Interviewer: The target is a thioredoxin from Bacteroidota: MKKLMILAMMATVSLSACSQTKQDNPETANQTASVANTTVVSENTSKPVEMNTQMFIDNIVDYKNSKEWDYKGDKPAVIDFYATWCGPCKRLSPILEELASEYNGQINFYKIDVDKEQELAAVFGIQSIPMVLLIPKEGKPYVVQGLRPKAELKQAIDSTLIK

The starting minibinder is: MRRRYRRYVEVLSRMSPDDLEKRLSFIVDFILAMPRPSRREVEYIVRVFEEAMKKMGAPKRARRLYREALRRARAA

Predicted starting complex, target first:
């Protein structure tokens, strides 16, 4: 069953869309870089957002009522399954914060505490943490198991979520 | 594995058998839809759900669920 649409075309073109900003608009020309930064950054303190089970159902997939993976989001997502006692998870957290900022809102970054969201963790059978779920807008998710260097995570994200 | 397995069984056993069947169907399809599906992961998940359903007093239903999920994994 194909539920995915191929509407990922907008990313590159819109950044260059300001071709008609002539130099005579003194504010527009000066503010183009500022506005672009402000608009694209949209609270560029974007850290992974703590996600509970209801947020997962609302924004990722309603696993309680769906029989198959049917991603609900309009952007790719990254989900960090962690626990507060997990040393490798603590080392991964700042790496994901850096990546979330660098993608500048192109990817939704979330984190889920498996001790708080026990049903979700049990349903997904999460055996080892950290576990990072890479969710493209279309197609099947990917799993990155364990702590990985930032460069390796970035490459996995770029190759699976950015096209 | 032993402590996490038991915890999952306990958590899942709080649901109804109907809810467990729906969730198992979903997660089996999720695992099988991945680029490199793992039969071992399917077997692990199915065992957790089967044990949870047995604890709720539905062993016949648990056996049926187990067989069906493994058939799907083998066919994939």
């Amino acid at each position: 069953m194909k539920k995915l649409m191929i509407l990922a075309m907008m990313a590159t073109v819109s950044l260059s869309a300001c071709s008609q900003t002539k130099q005579d608009n003194p504010e527009t020309a000066n503010q183009t870089a500022s506005v672009a930064n402000t608009t694209v950054v949209s609270e560029n303190t974007s850290k992974p957002v703590e996600m509970n089970t209801q947020m997962f159902i609302d924004n990722i997939v309603d696993y309680k009522n769906s029989k198959e993976w049917d991603y609900k989001g309009d952007k790719p997502a990254v989900i960090d399954f962690y626990a507060t006692w997990c040393g490798p998870c603590k080392r991964l957290s700042p790496i994901l914060e850096e990546l979330a900022s660098e993608y500048n809102g192109q990817i939704n970054f979330y984190k889920i505490d498996v001790d708080k969201e026990q049903e979700l963790a049990a349903v997904f059978g999460i055996q080892s943490i950290p576990m990072v779920l890479l969710i493209p807008k279309e197609g099947k998710p990917y799993v990155v198991q364990g702590l990985r260097p930032k460069a390796e995570l970035k490459q996995a994200i770029d190759s699976t979520l950015i096209k | 594995m032993r402590r996490r397995y038991r915890r999952y069984v306990e958590v899942l056993s709080r649901m109804s058998p109907d809810d467990l069947e729906k969730r198992l169907s979903f997660i089996v399809d999720f695992i099988l839809a991945m680029p490199r599906p793992s039969r071992r992961e399917v077997e692990y998940i199915v065992r957790v759900f089967e044990e949870a359903m047995k604890k709720m007093g539905a062993p016949k239903r648990a056996r049926r669920l187990y067989r069906e999920a493994l058939r799907r994994a083998r066919a994939a």

Designer: All structures and binding effects here are computed, not measured.

Interviewer: How would you classify the effect of F26Y/F30M on the binder's affinity?

Designer: Predicted to be detrimental. On the binder's second helix, Tyr26 adds hydrogen bonds to the backbone of target Ser66 and Glu68, but Met30 lacks Phe30's contacts with target Trp69 and Pro141. The pose shifts and the first helix loses contacts. Neither mutation can be blamed alone, and the starting design remains the baseline.

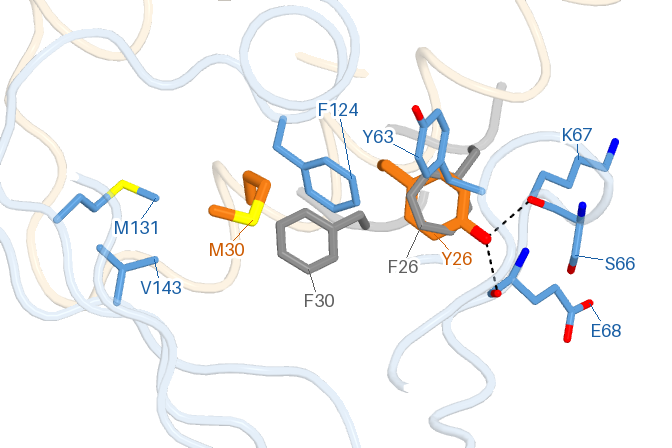
F26Y/F30M near target Tyr63, Glu68 and Phe124, with old side chains gray, new ones orange and target residues blue. Each close-up shows one of several predicted models, with close polar atoms joined by dashes; some don't hold up in repeat predictions, and the text doesn't count them.

Interviewer: Does the binder bind better with Y8K?

Designer: No, worse in the prediction. Lys8, on the first helix, keeps Tyr8's hydrogen bond to the backbone of target Ile126 but no longer lies against that residue or Ala121. A ring probably covers this surface better than a flexible chain.

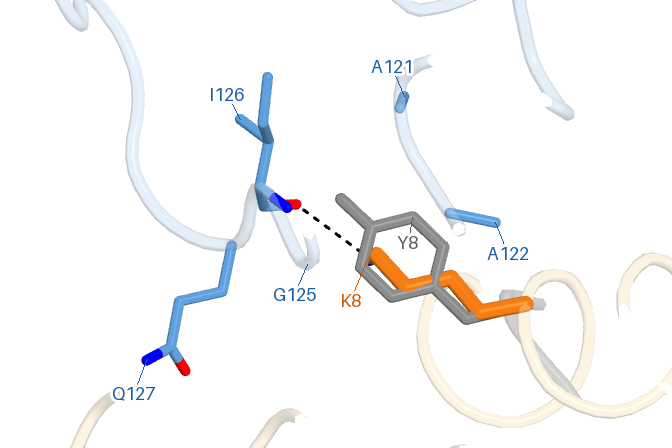
Y8K beside target Ala121, Ala122 and Ile126.

Interviewer: Tell me what V11R does to affinity.

Designer: It lowers predicted affinity sharply. Val11 nestles against target Gln118, Glu119 and Ala122, while the arginine variant cannot be placed reliably on the target. The spot may be too tight for so long a side chain.

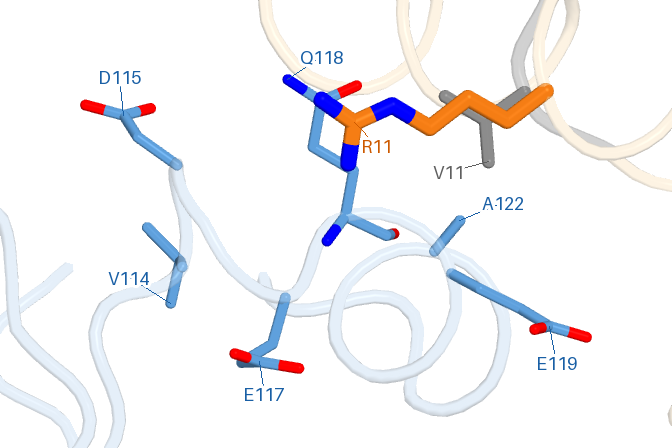
V11R laid onto the earlier pose, near target Gln118, Glu119 and Ala122.

Interviewer: Is D29Y likely to harm binding?

Designer: Yes, likely harmful. On the second helix, Tyr29 keeps Asp29's contact with target Glu68 and adds Trp69. That gain doesn't explain the result, though losing a negative charge near target lysines might.

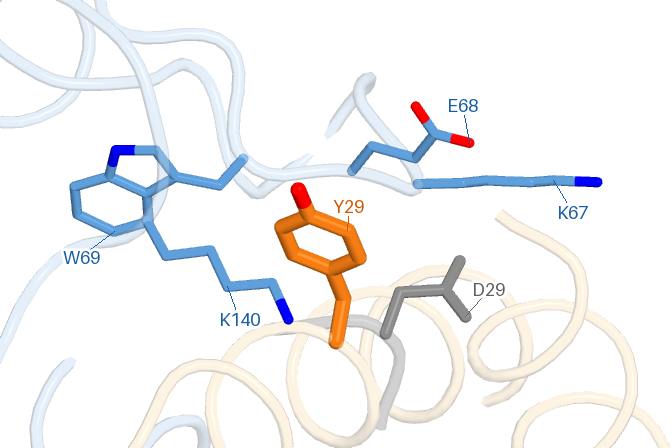
D29Y among target Lys67, Glu68, Trp69 and Lys140.

Interviewer: What do you predict for complex formation with K22E?

Designer: It is predicted to be disfavoured. Lys22, on the second helix, only grazes target Lys64, whereas Glu22 forms a salt bridge with target Lys67. The contacts don't explain why that attractive pairing fares worse.

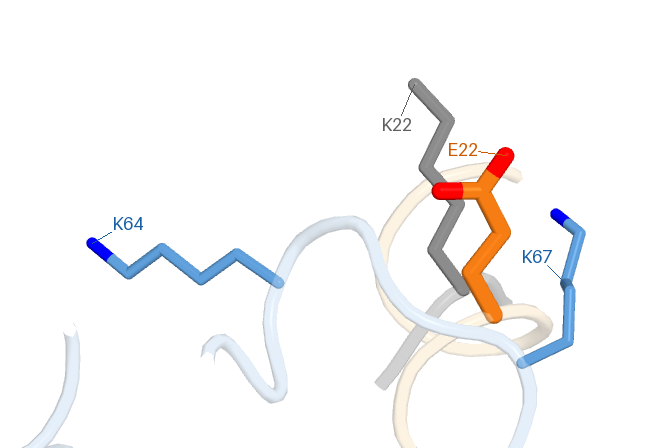
K22E near target Lys64 and Lys67.

Interviewer: Would you expect R39F/Y44R to loosen the binder's hold?

Designer: No, I'd expect it to tighten, and this variant becomes the baseline. Both sit on the third helix, where position 39 has no lasting target contact before or after. Arg44 retains Tyr44's contact with target Gln127 and adds a hydrogen bond to the backbone of target Gly125. That bond may help, but the mutations come together, so neither gets sole credit.

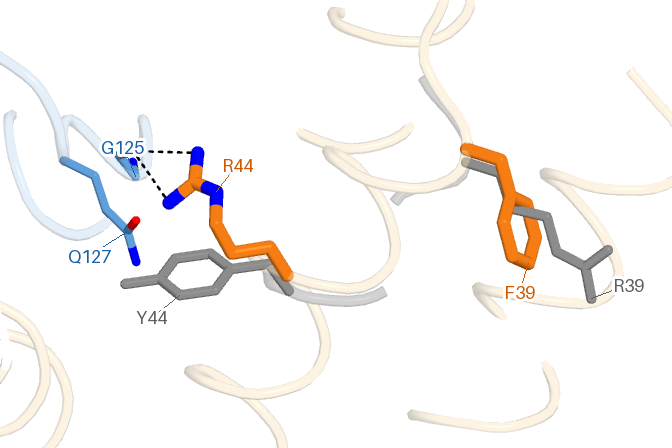
R39F/Y44R, with target Gly125 and Gln127.

Interviewer: Is R23M enhancing, neutral or detrimental?

Designer: Detrimental, by the prediction. Arg23, on the second helix, rests against target Tyr63, Lys64 and Val123 and forms a salt bridge with Glu119. Methionine preserves the packing and removes a positive charge beside Lys64, but the lost bridge apparently matters more.

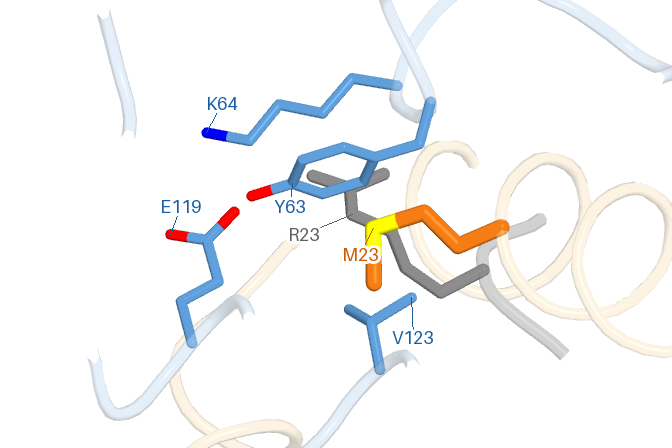
R23M among target Tyr63, Lys64, Glu119 and Val123.

Interviewer: Does F49M improve binding?

Designer: No, modelled binding is worse. Both side chains touch target Val123 from the third helix, but the variant loses the bridge from binder Arg23 to target Glu119. The phenylalanine ring may help hold that neighbourhood in place.

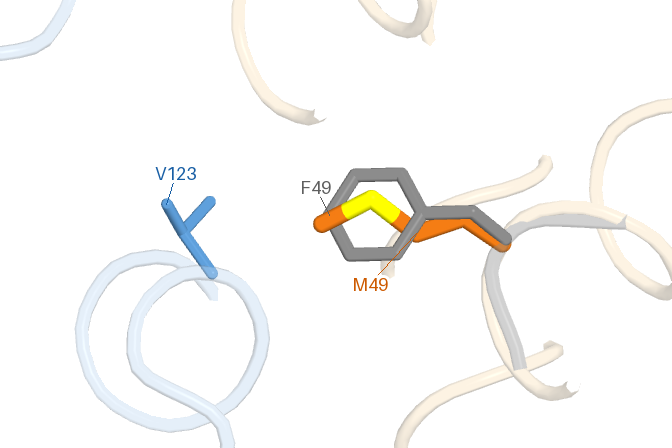
F49M beside target Val123, with the old binder laid onto the new pose.

Interviewer: What does R23K do to affinity?

Designer: It lowers computed affinity greatly. Lysine keeps the charge and the contacts with target Tyr63, Lys64 and Val123, yet, like methionine, misses the bridge to Glu119. Arginine's longer reach and broad charged tip seem to matter, although the contacts don't show why lysine costs so much.

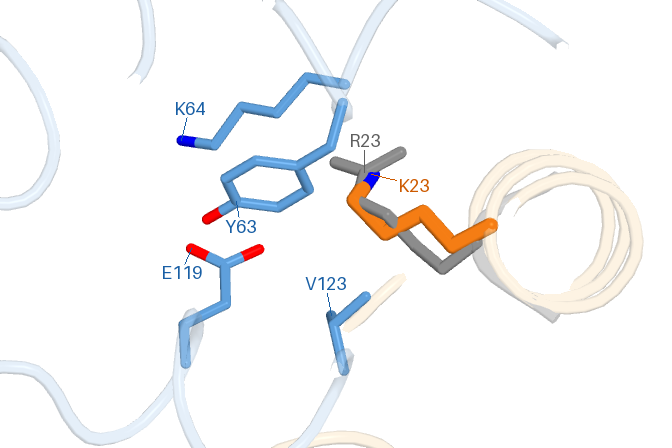
R23K with target Tyr63, Lys64, Glu119 and Val123.

Interviewer: Is R44A likely to be harmful?

Designer: Yes, the prediction says so. Alanine gives up both the hydrogen bond to target Gly125 and the contact with Gln127, presumably because it is too short to reach them. The baseline keeps Arg44.

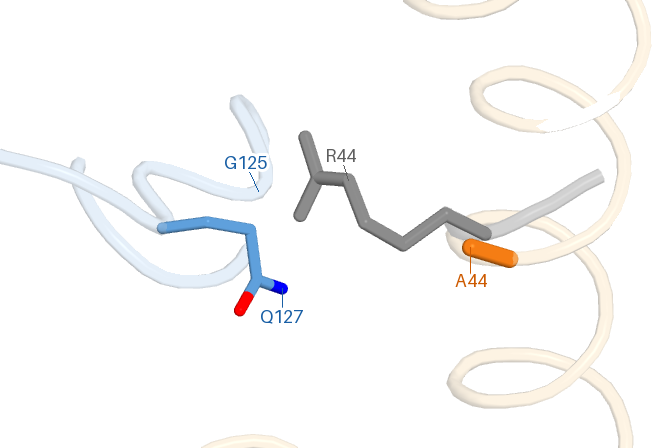
R44A near target Gly125 and Gln127.

Interviewer: Predict how R4L/M15K affects complex formation.

Designer: The complex is predicted to be less favoured. Leu4, on the first helix, touches target Gln127 as Arg4 does. In the following loop, Lys15 adds a salt bridge to Met15's contact with target Glu119. However, binder Arg44 loses its bond to target Gly125, and I can't apportion the harm between the mutations.

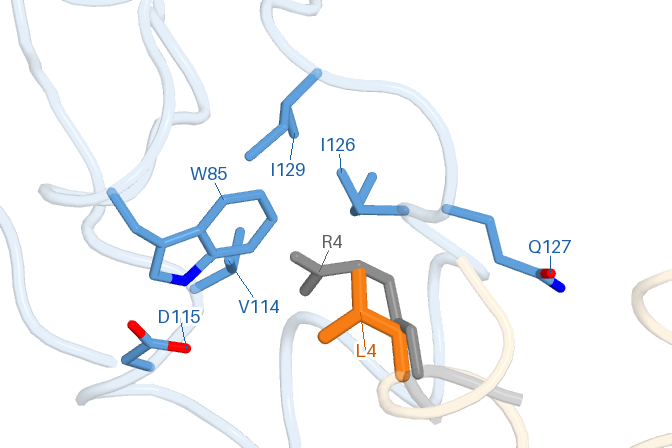
R4L near target Trp85, Asp115 and Gln127.

Interviewer: Would you expect D29E to loosen the hold?

Designer: No, the modelled hold tightens, so Glu29 joins the baseline. Both acids only brush target Lys67, leaving the gain unexplained by contacts. Given the tyrosine result, a negative charge may suit this spot, with glutamate's longer chain placing it better.

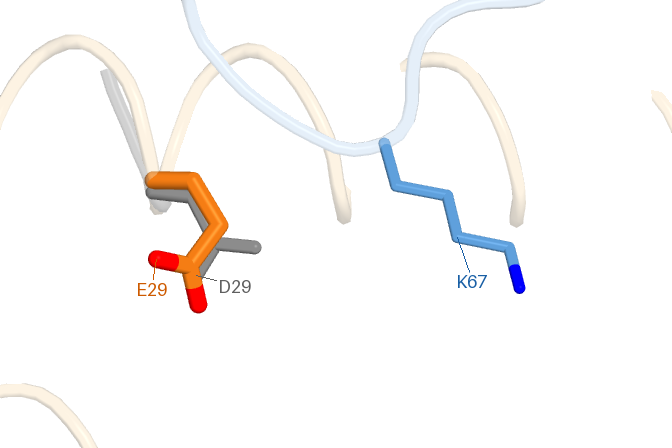
D29E beside target Lys67.

Interviewer: How do you classify M15L?

Designer: Predicted to be enhancing, and it is carried forward. Leu15 has less contact with target Glu119 than Met15 does, and binder Leu12 loses touch with target Val123. Nothing there explains the gain, though leucine might fit the binder's own loop better.

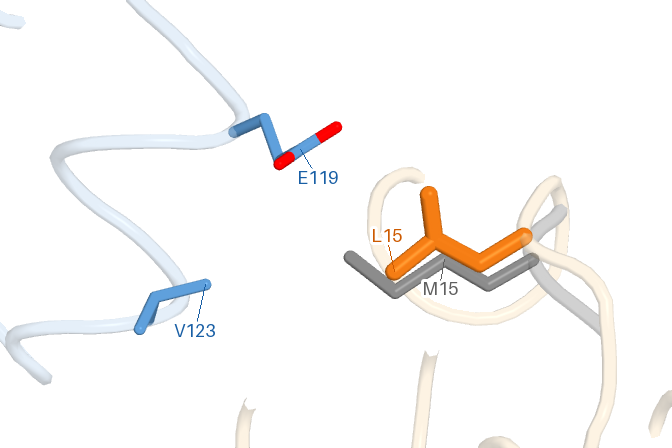
M15L near target Glu119 and Val123.

Interviewer: Does the binder bind better with L15F?

Designer: No, far worse in the prediction. Phenylalanine makes fuller contact with target Glu119, but binder Arg23 loses a hydrogen bond it has in this baseline to the backbone of target Lys64. The bulky ring may disturb that sensitive arginine.

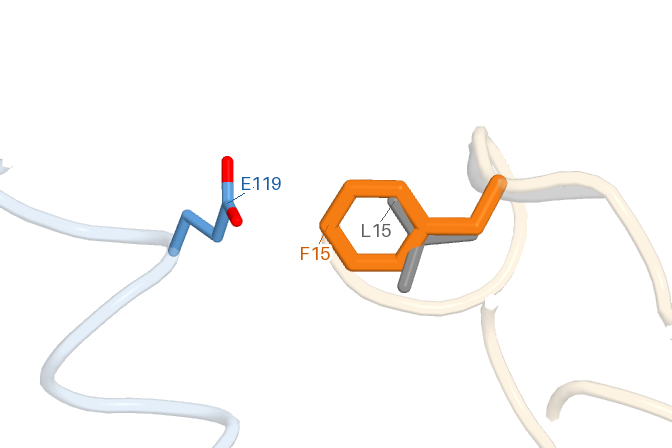
L15F beside target Glu119.

Interviewer: Tell me what P35Q does to affinity.

Designer: It raises predicted affinity, giving a new baseline. Pro35, in the loop after the second helix, simply leans on target Tyr142. Gln35 keeps that contact, hydrogen bonds to the backbone of target Lys140 and pairs backbone to backbone with target Pro141. Proline has no backbone NH to donate, so replacing it plausibly allows the pairing. Binder Ala33 also reaches target Trp69, and binder Arg44 gains a hydrogen bond to target Gln127.

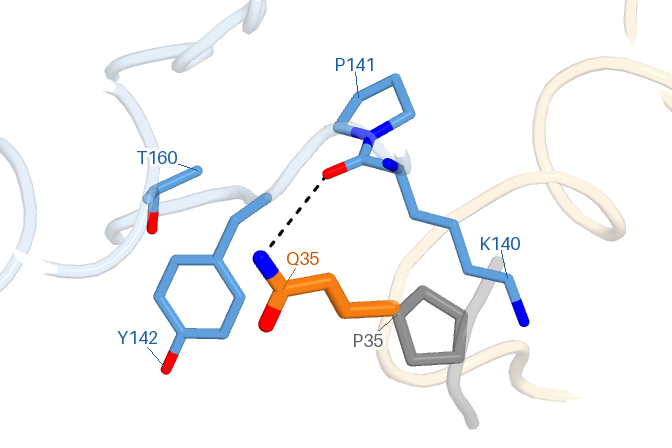
P35Q with target Lys140, Pro141 and Tyr142.

Interviewer: Is R36E likely to hurt binding?

Designer: No, likely neutral. Either side chain at this loop position only skims target Tyr142, which may be why reversing the charge matters little. Arg36 stays.

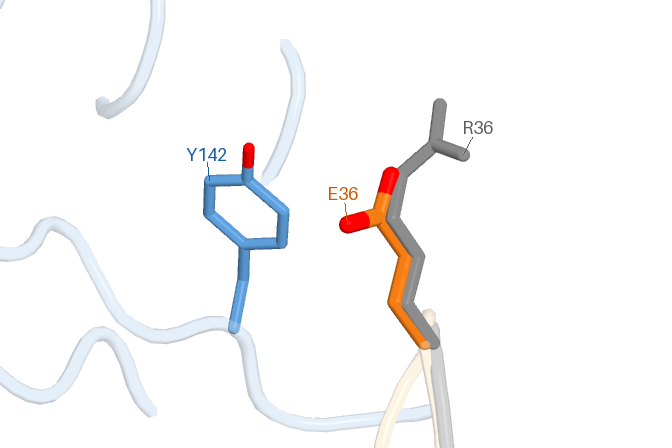
R36E near target Tyr142.

Interviewer: What is the outcome of Y8H/E41A for complex formation?

Designer: It is predicted to be about unaffected, so the baseline stands. His8 keeps tyrosine's contacts with target Ala121, Ala122 and Gly125 and the bond to Ile126's backbone, though it no longer rests against Ile126. On the third helix, Ala41 drops Glu41's faint contact with target Gly125. Binder Arg44 also loses its target contacts, so either they are dispensable here or something offsets the loss.

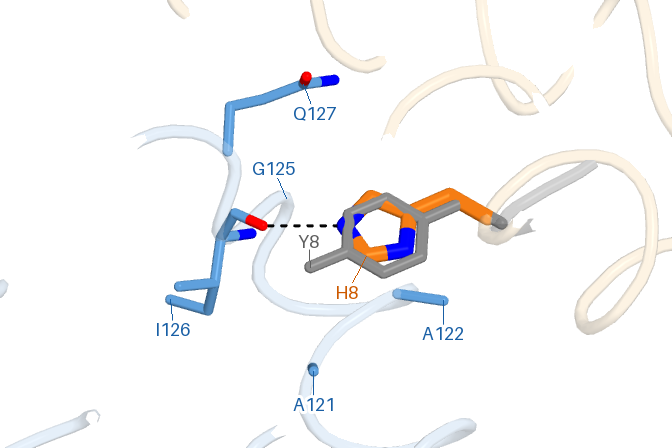
Y8H beside target Ala121, Ala122, Gly125 and Ile126.

Interviewer: Would you expect S38D to loosen the hold?

Designer: No, I'd expect little change. Neither serine nor aspartate at this loop position makes lasting contact with the target, and Ser38 stays.

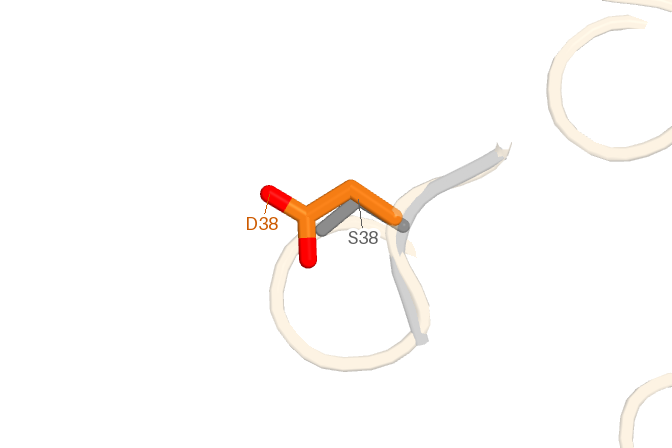
S38D, with no target residue close enough to draw.

Interviewer: Which design is best overall?

Designer: The one carrying M15L/D29E/P35Q/R39F/Y44R. It is predicted to bind far better than the start, with a confidently modelled interface.

Its sequence is: MRRRYRRYVEVLSRLSPDDLEKRLSFIVEFILAMQRPSFREVERIVRVFEEAMKKMGAPKRARRLYREALRRARAA

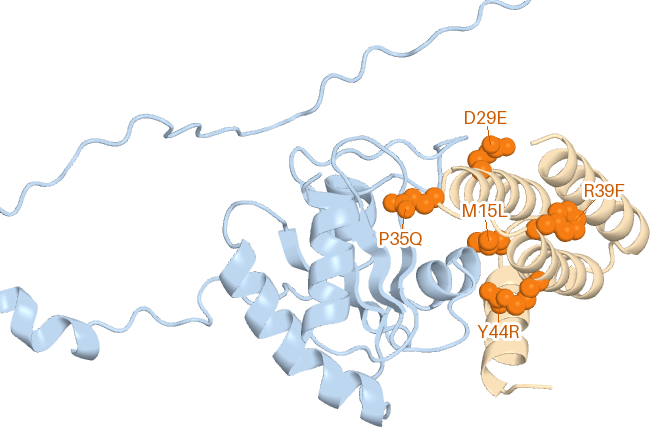
The final complex, with the target pale blue, the binder pale orange and side chains that differ from the start as orange spheres.

Interviewer: What does this target want from a binder?

Designer: The predictions favour a hydrophobic centre with well-placed polar contacts around it. Binder Phe26, Ile27 and Phe30 cover target Phe124, with the rings also reaching Trp69, while binder Phe49 meets target Val123. On the first helix, they favour compact Val11 against target Ala122 and a ring at position 8 that can hydrogen bond to the backbone of target Ile126.

Binder position 23 calls for arginine, bridging to target Glu119. Gln35 suits the exposed backbone at target Lys140 and Pro141, and Arg44 beats alanine beside target Gly125 and Gln127. Leucine at binder position 15 and glutamate at 29 are preferred for less clear reasons, while positions 36 and 38 tolerate an acid.

Above all, the predictions argue against arginine at 11, phenylalanine at 15 and lysine at 23. They also disfavour lysine at 8, glutamate at 22, tyrosine at 29 and methionine at 23 or 49. An added salt bridge or extra contact is no guarantee of better predicted binding, especially when existing contacts are lost in exchange.